# An antibody Fv against a TetR family C-terminal domain

## The target surface

The surface that our binder covers is made of the end of a helix, the loop that follows it, a proline-rich C-terminal tail and a little of the N-terminus. It belongs to a TetR family transcriptional regulator C-terminal domain-containing protein from Microbacterium lacticum.

Here is the target: MRSKRVVQLYSTLLAASLEAGNDVGRQYFFSDRFARLRARITADFELEQQAGRMRADVPAAHIAALLIAASDGLQIQWLLEPSVGLETTLRTFATLLAPPS

And here is the starting antibody Fv: VH: EVKLLESGGGLVKPGGSLKLSCTASGIKDKYYYVSWVRQIPEKRLEWVASISDEGRAYYPDSVAGRFTISRDNVRNILYLQMSSLRSEDTALYYCARYNALKYWGQGTLVTVSS VL: DIVMTQAAFSNPVTLGTSASISCRSTKSIETPFRMDLLYWYLQKPGQSPQLLIYQTTKKASGVPNRFSSSGSGTDFTLRISRVEAEDVGVYYCAQNDRRTITFGGGTKLEIK

A model of the two together, with the target as the first chain:
């Protein structure tokens, strides 16, 4: 479980990397990190789609990218308003990934 | 190594009933999408039933109301209950596991003949 | 109802040359999220079917790189570069939207 300080530091560094645009080394670090994370999550979701436990009518890579975006965005909201239900909101997102009936 | 084994095939008269089973080894999932697919030798494949990880069943019109797919999650056994059998139901019956039909068994032969 | 159509056999091929197998559906099988749910299977003589391609373009585990698949909507093609003797068999396309699975009639690949 990440501490609030670690979340704040990560969000600040990511924002600075995107906004500055000029530090190639910093941008490469975050771009490469996101690419590796997306690839790992995509592979896991493909296994769930193959099993039929996750909807398979949407590209797994799109689901992975959306999950990362939702998680990062919810962390920012939580930093600004700690009462934001980070875990419960992510659980709601997970229910939307159930296969269509 | 994943292996699927069908059983329960045999000779049955038209109008009769038969229950097929499929067991799996090398995979421990208890909640998964799985299907029955049949084939008359050297003819095309025909889907006959699927069951989702949550237990919802799907059938083509050709067998709807006559066939029932079910699963025992505790024993990890897939079943196909066939009733009101017809000569055109004569085929080799495969179980095929996962949404993409990734794993197939060898099949069990069902012969419907008077 | 969706019908998947394949020619019953391909032209016989010389070992080491390319082969193409076509599959056509009567209706688009593209999902609202622009994904085609098209699958390819190979049934070698005396064997059970085996998965080659899922979701139109993705190769199943252990499938050689000489296999590739393309297409969208209603027209799909499986290509085999440098055909080998072990590629002999019947190739089936299928659509699978989780409620209904429809197989094509199969295309037999023969070697000259």

Numbering runs sequentially along each chain. Binder residues carry VH or VL, and the others belong to the target. Every structure and binding effect here is computed, and however plausible, none is measured.

## The CDR loops

We begin with a design that has no reliable modelled position on the target. After VH p.Asp29Leu/p.Asp53Ser and VL p.Met35Val/p.Arg98Tyr, the binder is predicted to lose affinity relative to that start. This mutant trades three charged side chains for neutral ones, but it has no dependable pose either, so contacts cannot explain the loss. The start remains the running best.

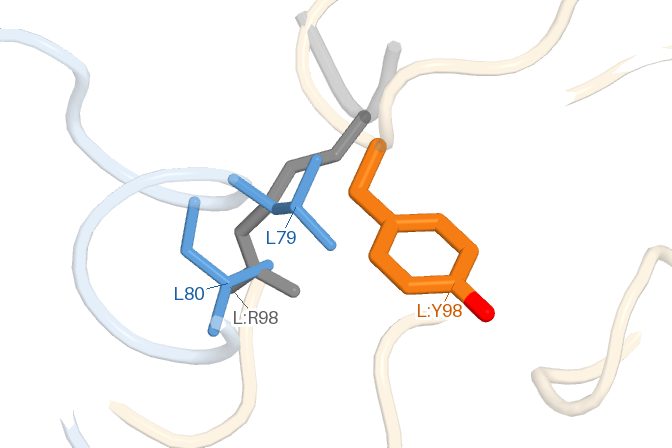
VL p.Arg98Tyr is shown with target Leu79 and Leu80, the old binder laid onto the new pose, with the old side chain gray, the new one orange and target residues blue. Only one of the repeated predictions is pictured each time, with dashes for its possible hydrogen bonds; some don't hold up in repeat predictions, and the text doesn't count them.

In the VH p.Tyr31Arg/p.Tyr98Gly/p.Lys102Asp mutant, the predicted bond with the target is stronger than in the running best. Now we have a pose to read. In CDR-H1, the backbone of VH Arg31 hydrogen-bonds to Arg53. In CDR-H3, VH Gly98 grazes Gln50 and Ala51, and VH Asp102 just reaches Gln50. Removing a bulky ring may let CDR-H3 settle against the helix end, though we cannot separate the three changes. All are carried forward.

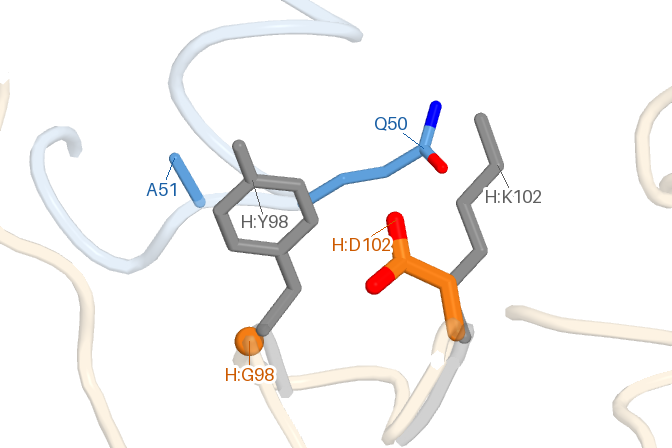
VH p.Tyr98Gly/p.Lys102Asp is shown with target Gln50 and Ala51.

What VH p.Asp53Lys/p.Asn99Leu with VL p.Met35Val does to predicted binding is weaken it sharply. In the running best, VH Asp53 rests against Arg53, VH Asn99 hydrogen-bonds to the backbone of Gln49 and pairs backbone to backbone with Gln50, and VL Met35 lies on Asp57, Val58 and Pro59. The mutant cannot be placed with confidence. A lysine facing an arginine may be repelled, and a leucine side chain cannot hydrogen-bond, so we have at least two suspects. We keep none of these changes.

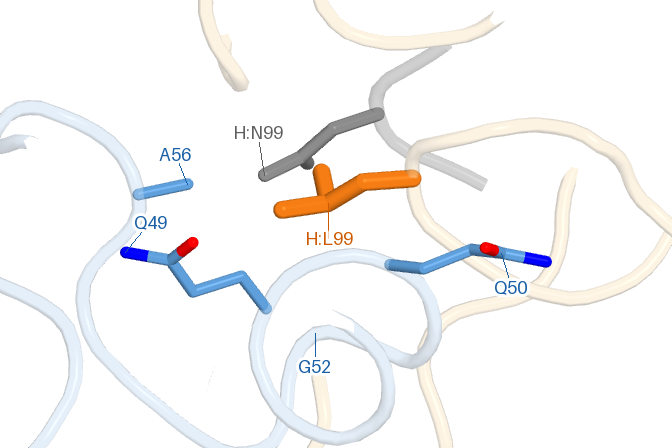
VH p.Asn99Leu is shown with target Gln49, Gln50, Gly52 and Ala56.

The VH p.Arg56Thr form of the binder is expected to grip the target about as tightly as the running best. This CDR-H2 arginine only brushes Ser101, at the tip of the tail, and the shorter threonine makes no lasting contact. That light touch seems to be worth little, and the running best stays as it is.

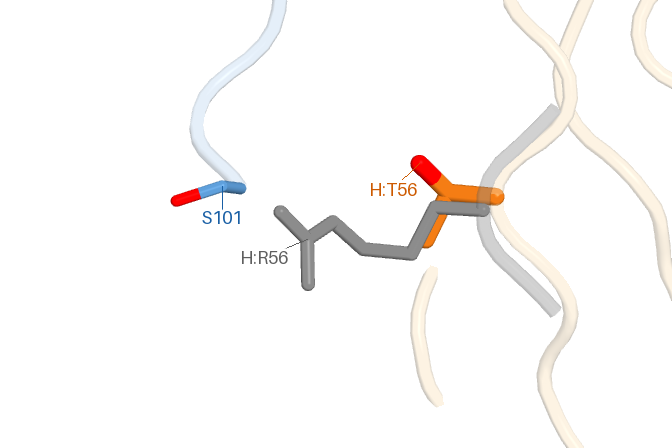
VH p.Arg56Thr is shown with target Ser101.

For VH p.Asn99Tyr, the computed call is weaker binding than the running best. The asparagine's hydrogen bonds to Gln49 and Gln50 give way to an uncertain pose. Here we have a lone change, so we can pin the loss on this position. A likely reading is that a large ring fits poorly where CDR-H3 runs so close to the target's main chain. VH Asn99 stays.

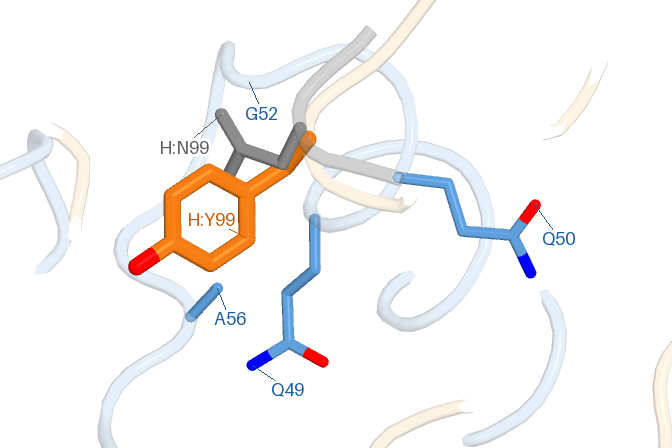
VH p.Asn99Tyr is shown with target Gln49, Gln50, Gly52 and Ala56.

## The loop and the tail

After VH p.Arg31Tyr/p.Tyr32Asn and VL p.Phe33Ala/p.Arg99Asn, the binder is predicted to show a large loss in affinity. Look at what these residues do in the running best. VH Arg31 bonds through its backbone to Arg53, and VH Tyr32 covers Ala51. VL Phe33, in CDR-L1, leans on Asp57 and Val58, while VL Arg99, in CDR-L3, hydrogen-bonds to the backbone of Ser101. Removing two rings and two arginines across the site leaves no credible pose and no single culprit. The mutant is set aside.

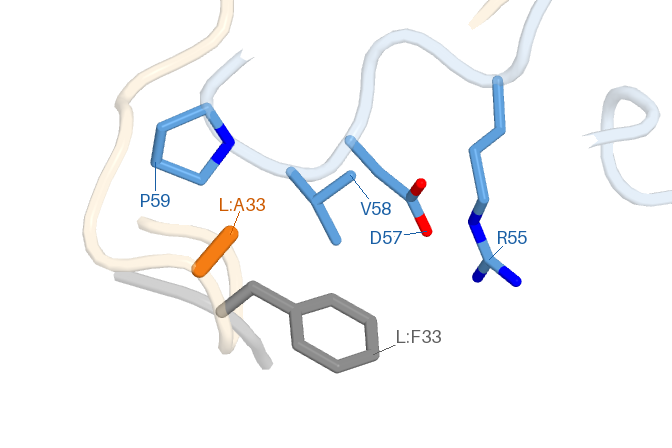
VL p.Phe33Ala is shown with target Arg55, Asp57, Val58 and Pro59, the mutant laid onto the earlier design's pose.

In the mutant combining VH p.Tyr32Gly with VL p.Arg98Glu, the modelled bond is far weaker than in the running best. VL Arg98 hydrogen-bonds to the backbone of Gly52 and lies against Pro99, linking loop and tail. Glutamate cannot donate a hydrogen bond to a backbone carbonyl, and glycine has no side chain to cover Ala51 as VH Tyr32 does. Either could explain why the pose becomes unreliable. Neither change is kept.

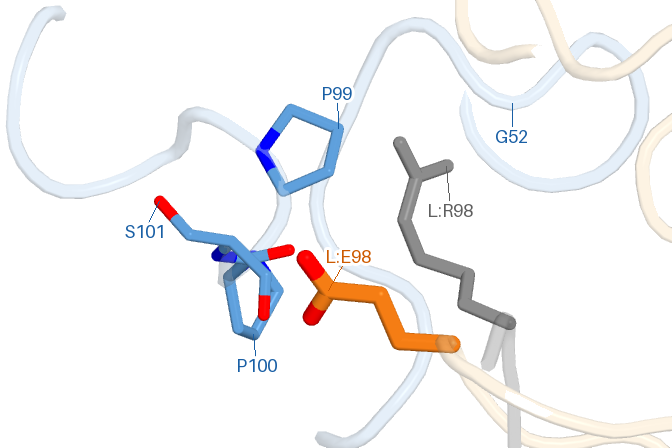
VL p.Arg98Glu is shown with target Gly52, Pro99, Pro100 and Ser101, the mutant laid onto the earlier design's pose.

## From Ala51 to Pro59

What VH p.Tyr33Leu does to computed binding is strengthen it. Tyrosine and leucine make the same backbone-to-backbone hydrogen bond with Ala51, so the local contacts do not explain the gain. Nearby, though, VH Lys30 no longer sits close to the like charge of Arg53. A small shift of CDR-H1 may be easing that repulsion. This mutant becomes the running best.

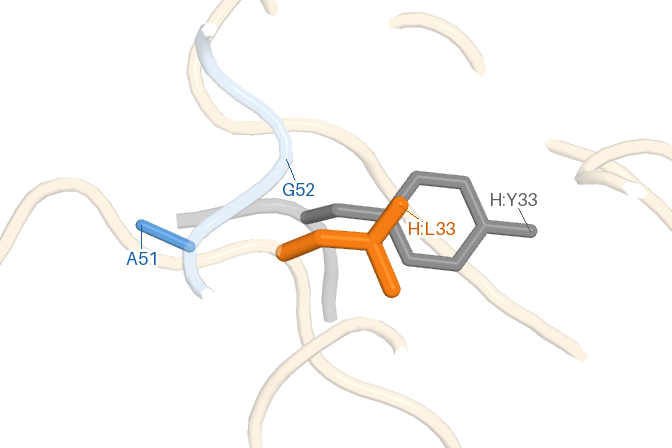
VH p.Tyr33Leu is shown with target Ala51 and Gly52.

The form with VH p.Arg56Lys and VL p.Met35Val is predicted to grip the target more tightly. The lysine only skims Ser101, where the arginine in the running best now rests against it. The valine keeps the methionine's contacts with Asp57, Val58 and Pro59. Elsewhere, VL Leu37 comes to rest on Ala56, and the framework residue VL Tyr54 on Gln50. Perhaps the compact valine lets VL sit closer, although the pair is not separated. Notice that this same valine appears in two earlier mutants with weaker predictions: a group's outcome does not judge each member. We carry both changes forward.

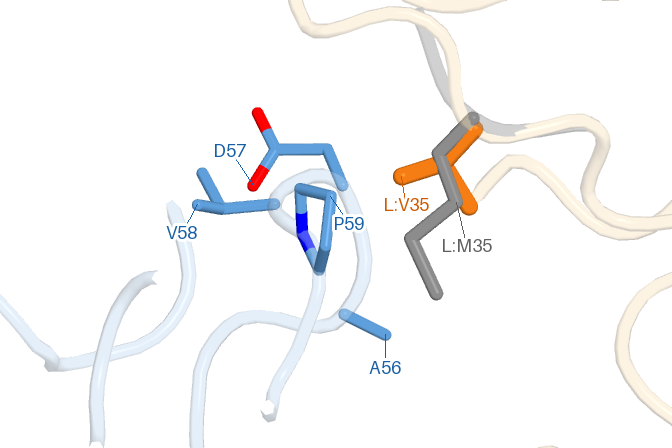
VL p.Met35Val is shown with target Ala56, Asp57, Val58 and Pro59, the old binder laid onto the new pose.

With VH p.Arg31Trp and VL p.Val35Asn, the prediction is much weaker binding. No trustworthy pose remains in place of the VH Arg31 bond to Arg53 and the valine's packing on Asp57 to Pro59. Asparagine puts a polar amide against valine and proline, plausibly a poor match. Tryptophan could in principle make the same backbone bond as arginine, but its bulk may disturb the loop. The running best is unchanged.

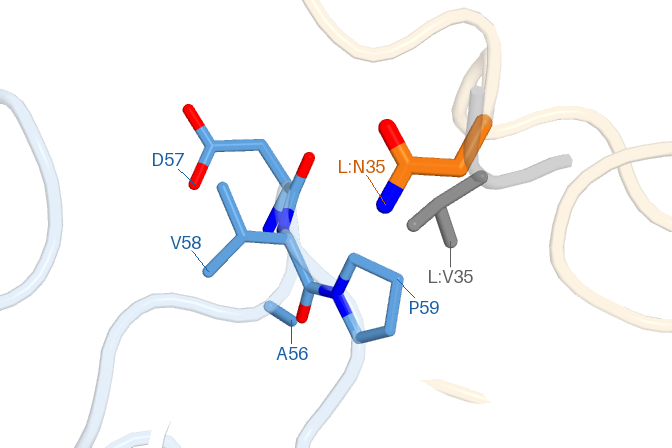
VL p.Val35Asn is shown with target Ala56, Asp57, Val58 and Pro59.

After VH p.Arg31Asp/p.Gly98Pro and VL p.Val35His/p.Tyr54Arg, we expect a steep drop in affinity relative to the running best. Again the binder has no settled position. Aspartate reverses the charge of the residue bonded to Arg53, and proline stiffens CDR-H3 where glycine grazes Gln50 and Ala51. Histidine brings a polar ring to the Asp57 to Pro59 patch, and arginine replaces the ring lying on Gln50. Any of these might contribute, and none goes forward.

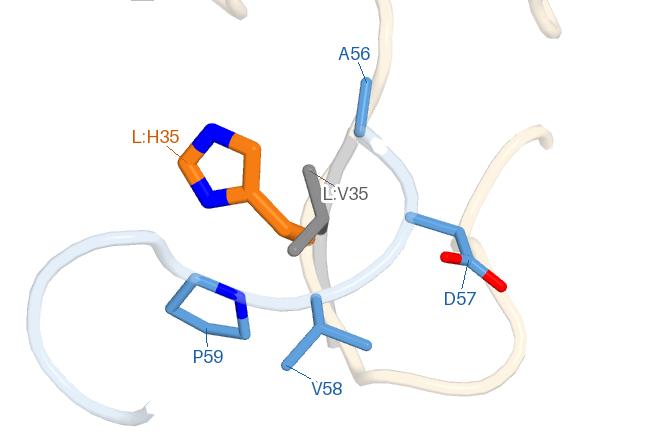
VL p.Val35His is shown with target Ala56, Asp57, Val58 and Pro59, the mutant laid onto the earlier design's pose.

## Gln50, Gly52 and the tail prolines

In the mutant with VH p.Leu33Tyr/p.Ala100Tyr and VL p.Arg98Tyr/p.Ile101Lys, the computed bond is stronger than in the running best. The restored VH Tyr33 keeps the backbone bond to Ala51 and now also lies on Gly52. VH Tyr100 covers Gln49 as well as Gln50, which is all the alanine reaches. VL Tyr98 preserves the arginine's hydrogen bond to the Gly52 backbone and its contact with Pro99, and adds packing on Gly52 and Pro100. VL residue 101 has no stable contact before or after.

The neighbours adjust too. VH Asp102 now packs against Gln50 and hydrogen-bonds to it, and VH Lys56 settles on Ser101. In exchange, VH Asn99 gives up its bond to Gln49, and VL Leu37 and VL Tyr54 lose their contacts. Flat rings suit exposed glycine and proline surfaces, which may account for the gain, but the credit is shared. All four changes join the running best.

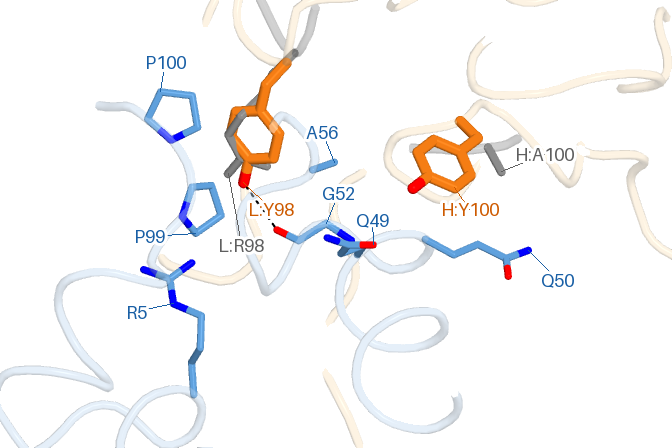
VL p.Arg98Tyr and VH p.Ala100Tyr are shown with target Arg5, Gln49, Gln50, Gly52, Ala56, Pro99 and Pro100.

What VH p.Arg31Leu/p.Asn99Phe with VL p.Lys58Glu does to modelled binding is weaken it greatly. VH Arg31 and VH Asn99 use their backbones to hold Arg53 and Gln50, and VL Lys58, in CDR-L2, is just within reach of Glu46. The mutant has no convincing pose. The phenylalanine recalls the earlier tyrosine at VH 99, and the new glutamate may be repelled by Glu46. We leave these changes behind.

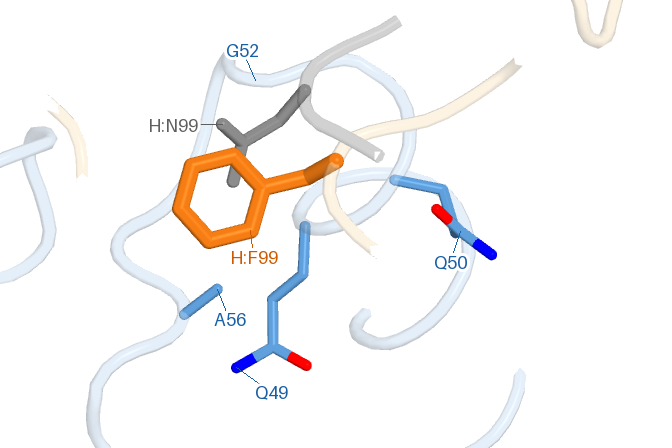
VH p.Asn99Phe is shown with target Gln49, Gln50, Gly52 and Ala56.

The VH p.Tyr32Met/p.Asn99Ser form is predicted to grip the target less tightly. Methionine still covers Ala51. Serine keeps the backbone pairing with Gln50 and even adds hydrogen bonds to the backbones of Gln49 and Gln50, while VH Lys56 slips off Ser101. These contacts do not readily explain the loss, and they remind us that extra hydrogen bonds need not improve a design. The running best stands.

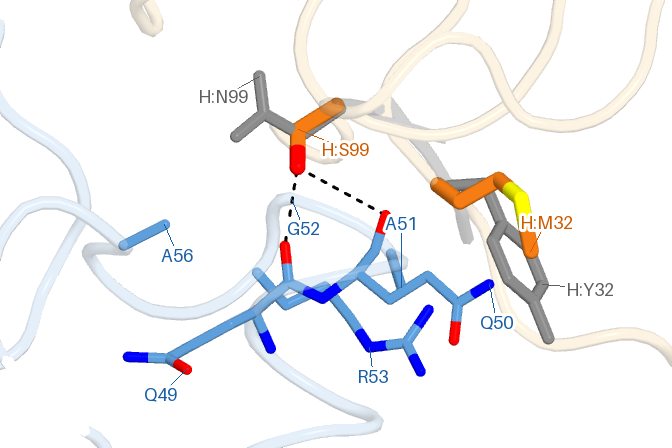
VH p.Tyr32Met/p.Asn99Ser is shown with target Gln49, Gln50, Ala51, Gly52, Arg53 and Ala56.

For VL p.Tyr98Ile, the predicted verdict is weaker binding than the running best. Isoleucine still touches Pro99, but the hydrogen bond to Gly52 disappears, along with the packing on Gly52 and Pro100. This lone change suggests that a hydrophobic side chain is not enough, and that the position benefits from reach and a hydrogen-bond donor. We keep the tyrosine.

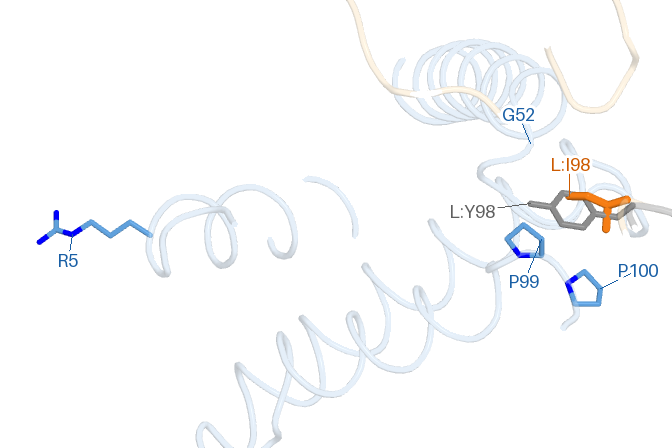
VL p.Tyr98Ile is shown with target Arg5, Gly52, Pro99 and Pro100.

## The whole interface

The best design overall is the mutant that brings in VH Tyr100 and VL Tyr98. Relative to the start, it carries VH p.Tyr31Arg/p.Arg56Lys/p.Tyr98Gly/p.Ala100Tyr/p.Lys102Asp and VL p.Met35Val/p.Arg98Tyr/p.Ile101Lys. Its predicted binding is far better than the start's, with moderate confidence in the interface.

Here is its sequence: VH: EVKLLESGGGLVKPGGSLKLSCTASGIKDKRYYVSWVRQIPEKRLEWVASISDEGKAYYPDSVAGRFTISRDNVRNILYLQMSSLRSEDTALYYCARGNYLDYWGQGTLVTVSS VL: DIVMTQAAFSNPVTLGTSASISCRSTKSIETPFRVDLLYWYLQKPGQSPQLLIYQTTKKASGVPNRFSSSGSGTDFTLRISRVEAEDVGVYYCAQNDYRTKTFGGGTKLEIK

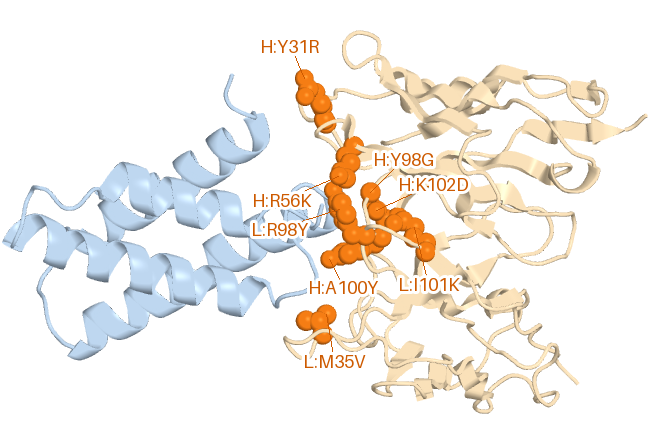
The whole final complex is shown with the target pale blue, the binder pale orange and the side chains that differ from the start as orange spheres.

So what does this target want? At the helix end and the turn after it, Gln49 to Arg53, the predictions favor backbone hydrogen bonds from VH Arg31, VH Tyr33 and VH Asn99. Around these they favor rings at VH 32 and VH 100, glycine at VH 98, and aspartate at VH 102 for Gln50. VH 33 accepts leucine or tyrosine, depending on context.

On Asp57 to Pro59, the predictions favor nonpolar cover from VL Phe33 and VL Val35. Between Gly52 and the tail prolines, they favor a residue that both packs and donates a hydrogen bond, as VL Tyr98 does, while VH Tyr58 and VL Arg99 hold the tail's backbone. The model also pairs VH Asp53 and VH Glu54 with Arg5, and VH Lys30 with Glu48, though that lysine is again near Arg53 and no mutant isolates these salt bridges. VH 56 appears tolerant.

The clearest things to avoid, by these predictions, are a large ring at VH 99 and a short nonpolar side chain at VL 98. More tentatively, since the evidence comes from combined changes, they disfavor replacing VH Arg31 or VH Tyr32, a polar residue at VL 35, a positive charge at VH 53 and a negative one at VL 98.